# Reading mutations at the interface of a nanobody and tetratricopeptide repeat protein 32

A glutamate stood out among small alanines on a helix of the target, tetratricopeptide repeat protein 32 from Neognathae. Nearby, another helix ended in a loop with exposed backbone.

Target sequence: MQREAAAGGTTELLAAAHAQFAARQFAEAEELYSRFIAGSAGTDRDLATALNNRGQIKYLRVDFDAAMEDYTAAIQSQPAFEVPYYNRGLVLYRYGVWRLSLMGLQLGTG

Starting nanobody sequence: EVQLVESGGGVVQPGGSLRLSCVASRIIFGLYIMAWYRQTPGNQRDWLATIDSRGTTFYADSVKGRFTVSRDNAKNTVYLQMNSLRPEDTALYYCRDKVRDYWGQGTLVTVSS

Predicted starting complex, target first:
């Protein structure tokens, strides 16, 4: 099946990315989201969704800085889209908990 | 808010090369995802290349191997190196901040035989 036989191809690409993400095929999903993000013709909610979901894939592999970049870009693209705000909060919470645990270990040893 | 200014367009013979620049100003959090497009009269803008904040590049099949996008974050500048130019590459070339949805005014490239 030629996915690019359809005009634009971006709708089919996003749907394939969503399907791979749902199937937990994260490497494939990330590639498809990245191609969608790169070739998307205009600004829309699909761009923000793709950025958010790619951020979640990066979050799952503990690449928090890369996840933060994608979440922040999703917010900049669609400020009213609330999901990436929540996801960015999770990263900041994880950083905060990690730093507090590290500070507690340092204080306990020193 | 963001202002994008393209430059480097001009007249070149087939087979020649040009390097386009896109300088961004009024940036608060840096450049995220930057892309190049081109437009001929009566047609929609065609996507050519994209570069993300980490330097990963993507190209349309029509320009892959001939065009290279790059960035210099210290100068808030994105480049499009165009080699092996053909008459069909004649167009108005735009850069775009895909996240903030800002466009430059364009720079004209003419490839004349």
């Amino acid at each position: 099946m030629q996915r690019e036989a359809a005009a634009g191809g971006t709708t089919e690409l996003l749907a394939a990315a969503h399907a791979q993400f749902a199937a937990r095929q994260f490497a494939e999903a990330e590639e498809l989201y990245s191609r969608f993000i790169a070739g998307s013709a205009g600004t829309d909610r699909d761009l923000a969704t793709a950025l958010n979901n790619r951020g979640q894939i990066k979050y799952l592999r503990v690449d928090f800085d890369a996840a933060m970049e994608d979440y922040t870009a999703a917010i900049q693209s669609q400020p009213a889209f609330e999901v990436p705000y929540y996801n960015r909060g999770l990263v900041l919470y994880r950083y905060g908990v990690w730093r507090l645990s590290l500070m507690g270990l340092q204080l306990g040893t020193g | 808010e963001v202002q994008l200014v393209e430059s480097g367009g001009g007249v070149v013979q087939p087979g020649g090369s040009l390097r386009l620049s896109c300088v961004a100003s009024r940036i608060i959090f840096g450049l995220y995802i930057m892309a190049w497009y081109r437009q001929t009269p009566g047609n929609q803008r065609d996507w050519l290349a994209t570069i993300d904040s980490r330097g990963t590049t993507f190209y349309a099949d029509s320009v892959k191997g001939r065009f290279t996008v790059s960035r210099d974050n210290a100068k808030n500048t994105v480049y499009l190196q165009m080699n092996s130019l053909r008459p069909e590459d004649t167009a108005l070339y735009y850069c775009r901040d895909k996240v903030r949805d800002y466009w430059g005014q364009g720079t004209l490239v003419t490839v004349s035989s």

All structures and binding changes here were computed, not observed in experiments. Numbering runs sequentially along each chain, without an antibody scheme.

Initially, that glutamate, target E69, met S53 and R54 in the binder's CDR2. Binder Y37, W47, T50, R96 and K98 hydrogen-bonded to the target backbone between I37 and A41, while binder Y32 and V99 covered target T72, A73, Q76 and S77. Each design was built on the current lead, the best sequence up to that point.

## 1. R54->K

R54->K: predicted binding deteriorated sharply versus the starting nanobody. The CDR2 arginine had rested against target A66 and formed a salt bridge with E69. Lysine kept the charge but yielded no reliable binding mode, suggesting that arginine's reach or flat guanidinium group mattered. Arginine stayed.

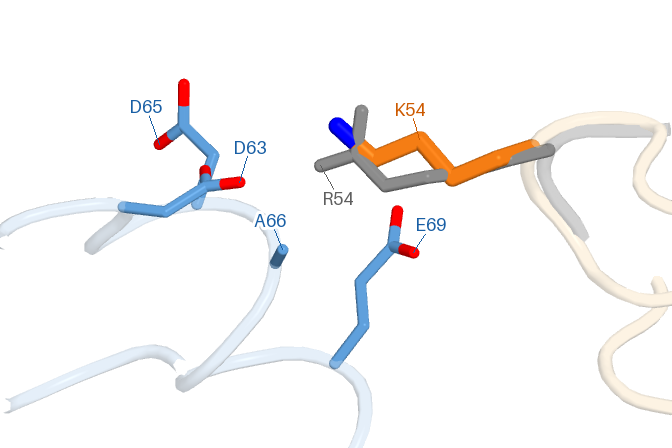
Binder R54->K near target D63, D65, A66 and E69, with the old side chain gray, the new one orange and target residues blue. In every panel, a dashed line is a polar contact in that particular model; only those that persist from model to model count as bonds in the text.

## 2. T50->L

For T50->L, modelled binding fell far below that of the current lead. This CDR2 threonine had touched target A38 and hydrogen-bonded to its backbone. Leucine is larger and has no hydroxyl, which may explain why the variant could not be placed convincingly. It was dropped.

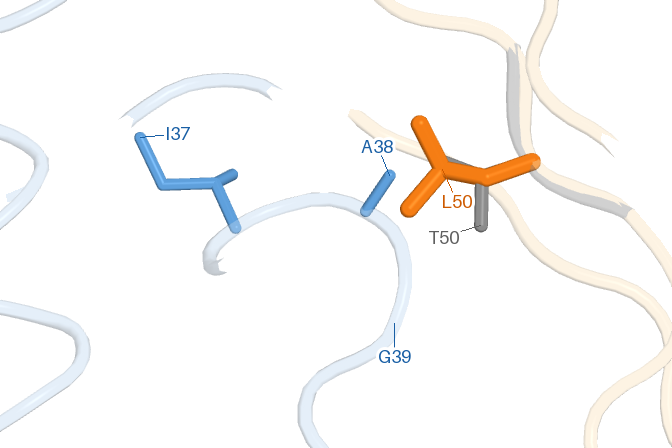
Binder T50->L, overlaid on the earlier pose, near target I37, A38 and G39.

## 3. F29->G and K98->L

Put simply, F29->G with K98->L was predicted to make the binder stick much less tightly. In CDR1, F29 had only grazed target Q76, whereas K98 in CDR3 had hydrogen-bonded to the backbone of target I37, A38 and S40. Without a dependable complex, neither mutation could be singled out, and the pair was set aside.

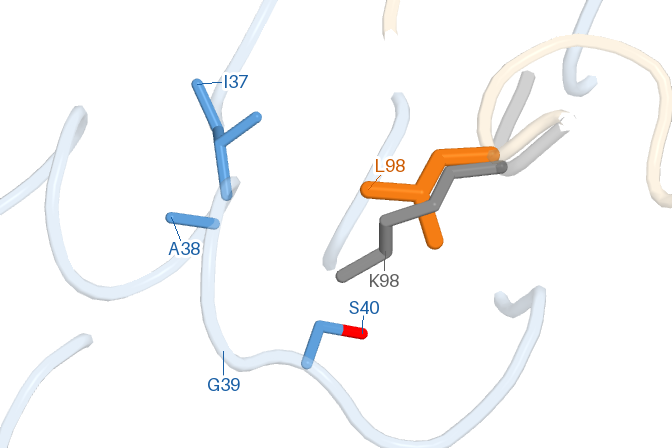
Binder K98->L on the earlier pose, beside target I37 through S40.

## 4. Y32->L, K98->L and V99->P

In terms of predicted binding, Y32->L, K98->L and V99->P made the design superior to the current lead. In CDR1, L32 kept tyrosine's contact with target T72 and exchanged Q76 for A73. In CDR3, L98 gave up lysine's hydrogen bonds and settled against target L47. Binder P99 stayed on target A73 and made a main-chain hydrogen bond with S77, while binder R100 picked up target Q76.

Hydrophobic packing and a stiffer loop may have outweighed the lost bonds, although the credit belonged to the whole set. All three were carried forward.

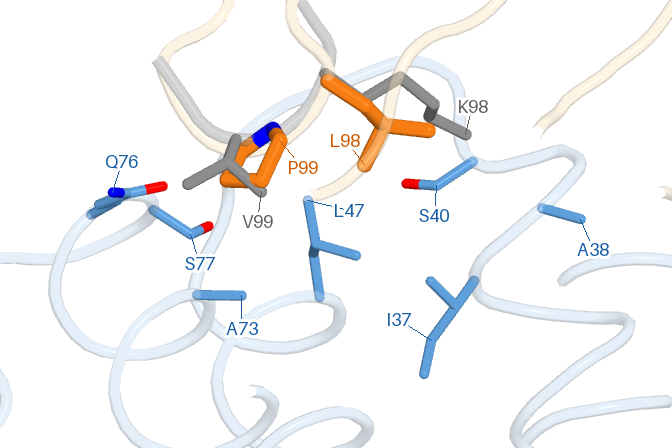
Binder K98->L and V99->P with target I37, A38, S40, L47, A73, Q76 and S77.

## 5. S53->H

The S53->H variant's predicted affinity decreased greatly. The CDR2 serine had hydrogen-bonded to target E69, and with histidine no clear docking emerged. Perhaps the rigid polar ring could not reproduce that bond's geometry. The current lead stood.

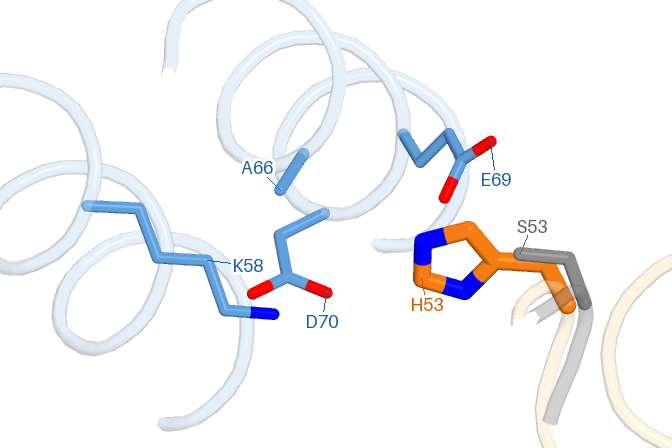
Binder S53->H on the earlier pose, near target K58, A66, E69 and D70.

## 6. F58->K, L98->I and P99->V

F58->K, L98->I and P99->V: computed binding deteriorated severely versus the current lead. F58 in CDR2 had lain against target S34 and A38, and the CDR3 pair had met target L47, A73 and S77. Trading an aromatic face for a charge, or loosening the loop, might have cost the design its defined placement. None was kept.

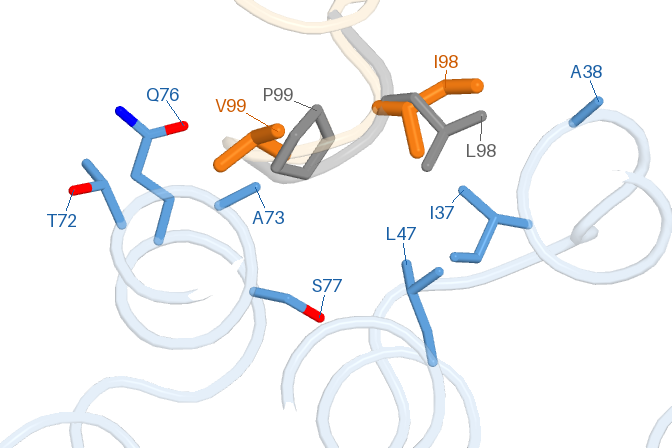
Binder L98->I and P99->V on the earlier pose, with target residues including L47, A73 and S77.

## 7. L32->F, T50->I and L98->E

With L32->F, T50->I and L98->E, predicted binding dropped steeply relative to the current lead. The old side chains had touched target T72 and A73, A38, and L47, respectively. The new ones added bulk, removed a hydroxyl and put a charge where leucine had met leucine. Any of these could explain the uncertain complex, and all were discarded.

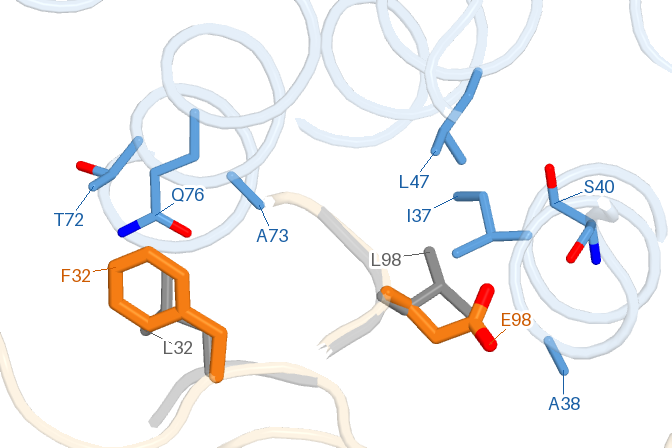
Binder L32->F and L98->E on the earlier pose, with target residues including L47, T72 and A73.

## 8. L32->Y, T50->V and F58->Y

Together, L32->Y, T50->V and F58->Y were expected to make the binder hold far less tightly. The former contacts with target T72, A73, A38 and S34 gave way to no trustworthy arrangement. Valine resembles threonine in shape, but its side chain cannot hydrogen-bond to target A38, one possible cause among the three changes. The current lead remained.

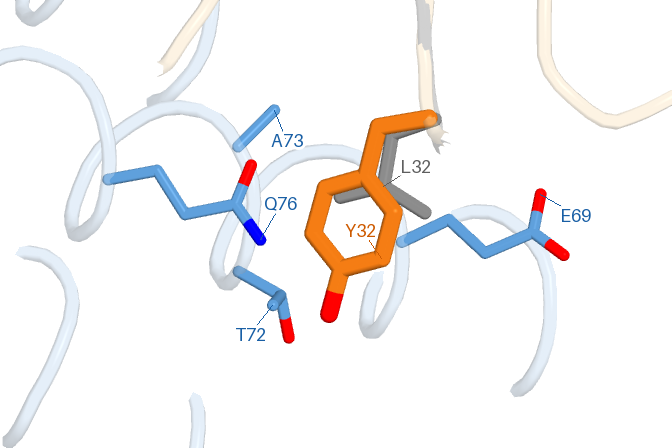
Binder L32->Y on the earlier pose, near target E69, T72, A73 and Q76.

## 9. S53->I

For modelled binding, S53->I made the design superior to the current lead. Serine's hydrogen bond to target E69 was replaced by isoleucine packing against the same residue. Glutamate has a nonpolar stem below its charged tip, so an aliphatic neighbor plausibly suited it while binder R54 paired with the charge. I53 was adopted.

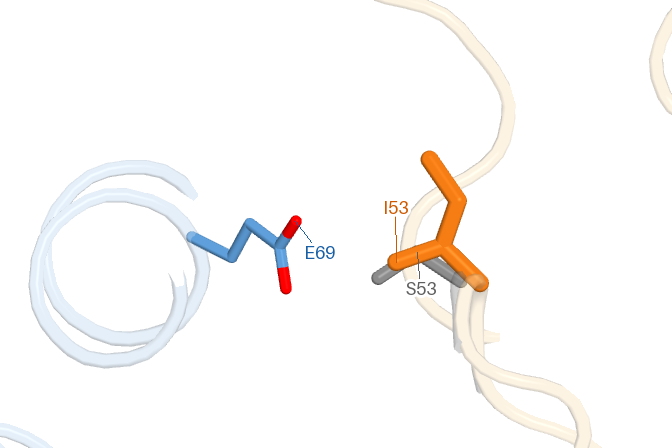
Binder S53->I beside target E69.

## 10. F58->Y, L98->I and D101->S

With F58->Y, L98->I and D101->S, predicted affinity was roughly maintained. Binder Y58 still covered target S34 and A38, and binder I98 still reached target L47. Position 101 in CDR3 had no lasting contact before or after. These swaps apparently preserved the packing, but the design did not replace the current lead.

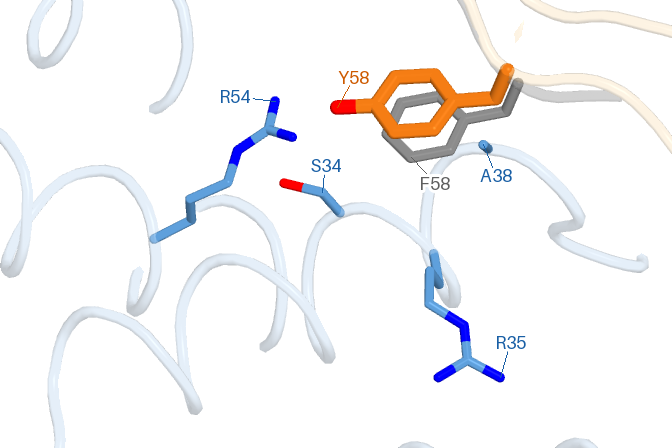
Binder F58->Y beside the target's S34, R35, A38 and R54.

## 11. T50->Q and P99->Y

T50->Q and P99->Y: expected binding deteriorated greatly versus the current lead. Threonine had engaged target A38, and proline target A73 and S77. Both replacements were larger and may not have fitted so close to the helices. No credible complex resulted, and neither was retained.

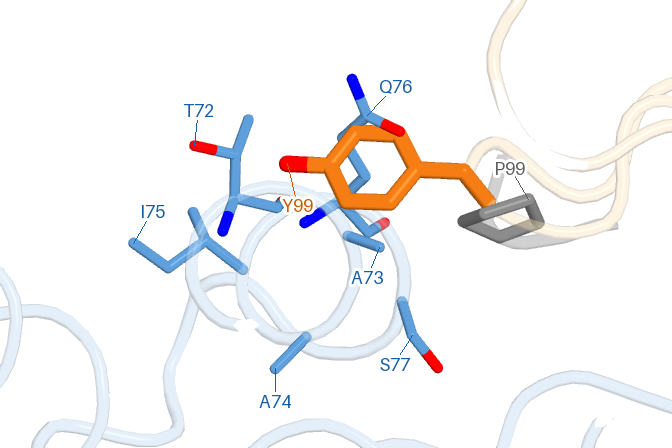
Binder P99->Y on the earlier pose, along target T72 through S77.

## 12. I53->F and R96->K

For I53->F with R96->K, computed binding weakened relative to the current lead. Phenylalanine still leaned on target E69. In CDR3, however, R96 had by now been bonding to the backbone of target S40, and lysine found no stable partner. Its shorter reach was a plausible cause, though the ring could also have contributed. Both were rejected.

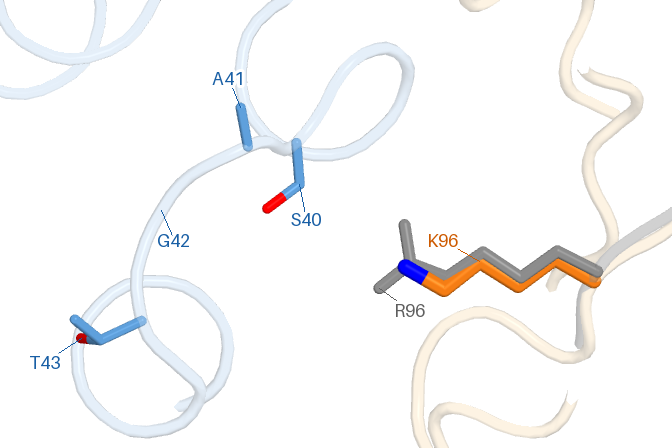
Binder R96->K near target S40, A41, G42 and T43.

## 13. L32->V, F58->Y and R96->Y

In short, L32->V, F58->Y and R96->Y were predicted to loosen binding drastically. Binder L32 had spanned target E69, T72 and A73, while binder R96 had held the target's S40 backbone. The variant's position was unresolved. Since Y58 had been tolerated in design 10, suspicion fell more on the other two. The current lead was unchanged.

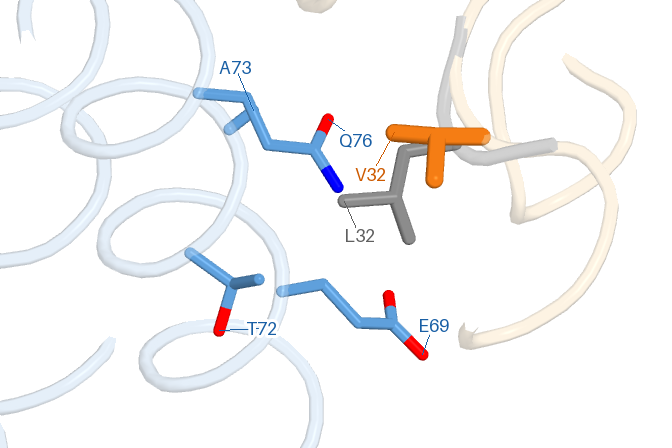
Binder L32->V on the earlier pose, facing target E69, T72, A73 and Q76.

## 14. L32->E, L98->F and R100->H

As a predicted binder, the design with L32->E, L98->F and R100->H was far inferior to the current lead. Glutamate at binder position 32 may have repelled target E69, and the new CDR3 rings may have disturbed contacts with target L47 and Q76. No reliable structure distinguished these possibilities, and the set was abandoned.

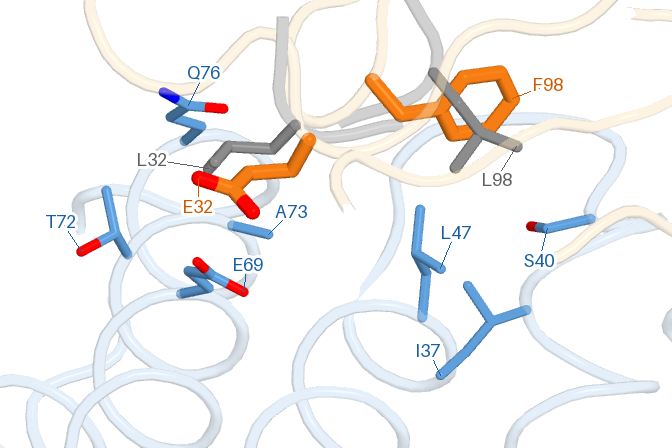
Binder L32->E and L98->F on the earlier pose, with target residues including L47, E69, T72 and A73.

## 15. L32->V, F58->Y and D101->L

With L32->V, F58->Y and D101->L, modelled affinity decreased sharply. The variant found no convincing fit and was dropped. Binder D101 had lacked a persistent contact and Y58 had been tolerated before, hinting that valine was too short to span target E69, T72 and A73. That mutation was never tested alone, however.

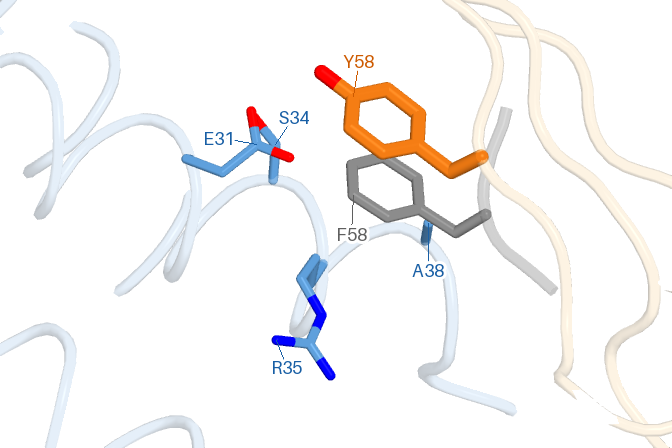
Binder F58->Y near target E31, S34, R35 and A38.

## 16. R54->I and R96->F

R54->I and R96->F: predicted binding deteriorated heavily versus the current lead. Nonpolar side chains could supply neither the salt bridge to target E69 nor the hydrogen bond to the S40 backbone, which probably explained the poorly defined complex. Both arginines stayed.

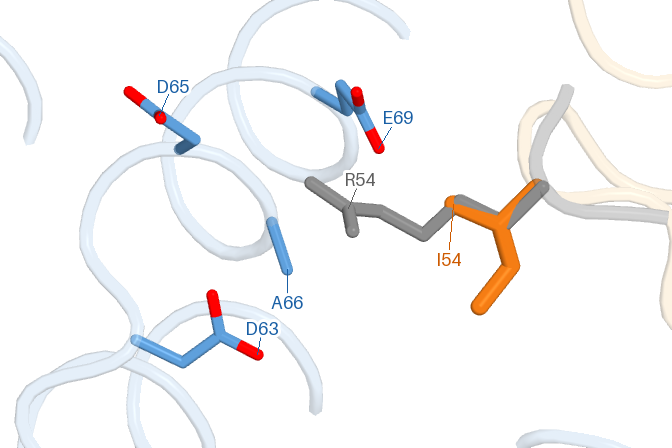
Binder R54->I on the earlier pose, near target D63, D65, A66 and E69.

## 17. F29->G and G30->R

With F29->G and G30->R, predicted binding improved relative to the current lead. In CDR1, position 29 lost its faint contact with target Q76, and the new R30 just brushed target E69. Extra positive charge near the glutamate might have helped, but such marginal contacts did not really explain the gain. Both were kept.

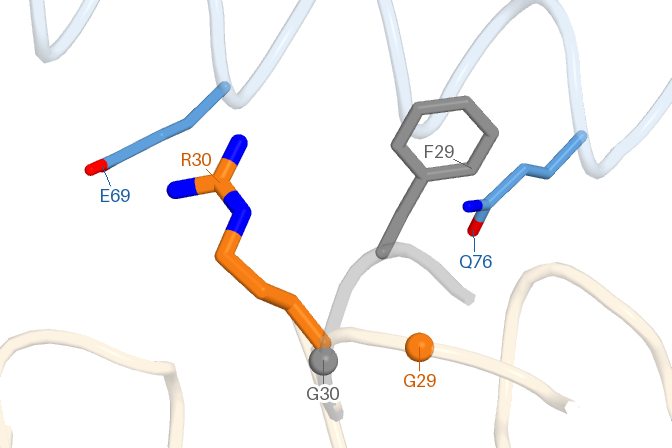
Binder F29->G and G30->R with target E69 and Q76.

## The resulting nanobody

The best design was design 17, which carried F29->G, G30->R, Y32->L, S53->I, K98->L and V99->P. It was predicted to bind far better than the start, with a confidently modelled interface.

Final sequence: EVQLVESGGGVVQPGGSLRLSCVASRIIGRLLIMAWYRQTPGNQRDWLATIDIRGTTFYADSVKGRFTVSRDNAKNTVYLQMNSLRPEDTALYYCRDLPRDYWGQGTLVTVSS

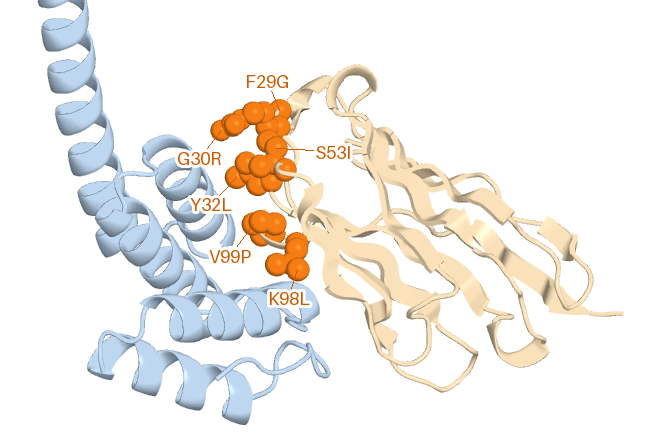
The whole final complex, with the target pale blue, the binder pale orange and side chains that differ from the start as orange spheres.

## What the predictions favored

Around target E69, the predictions favored a binder with arginine at 54 for the salt bridge, isoleucine at 53 for packing, and leucine at 32 extending to target T72 and A73. Along the target backbone from A38 to S40, they favored hydrogen bonds from the binder's small T50 and long R96, with an aromatic ring at 58 alongside. Framework Y37 and W47 also bonded there but were never varied. In CDR3, the preferred combination placed an aliphatic residue at 98 against target L47, proline at 99 by target A73 and S77, and arginine at 100 on target Q76.

The predictions argued against replacing binder R54, even with lysine, and against leucine at 50 or histidine at 53. Evidence from combined mutations also discouraged other replacements of T50, loss of R96 or P99, and shorter, aromatic or acidic residues at 32. Context mattered as well: F29->G and K98->L fared badly as a pair on the starting sequence, yet both belonged to the design with the strongest predicted binding.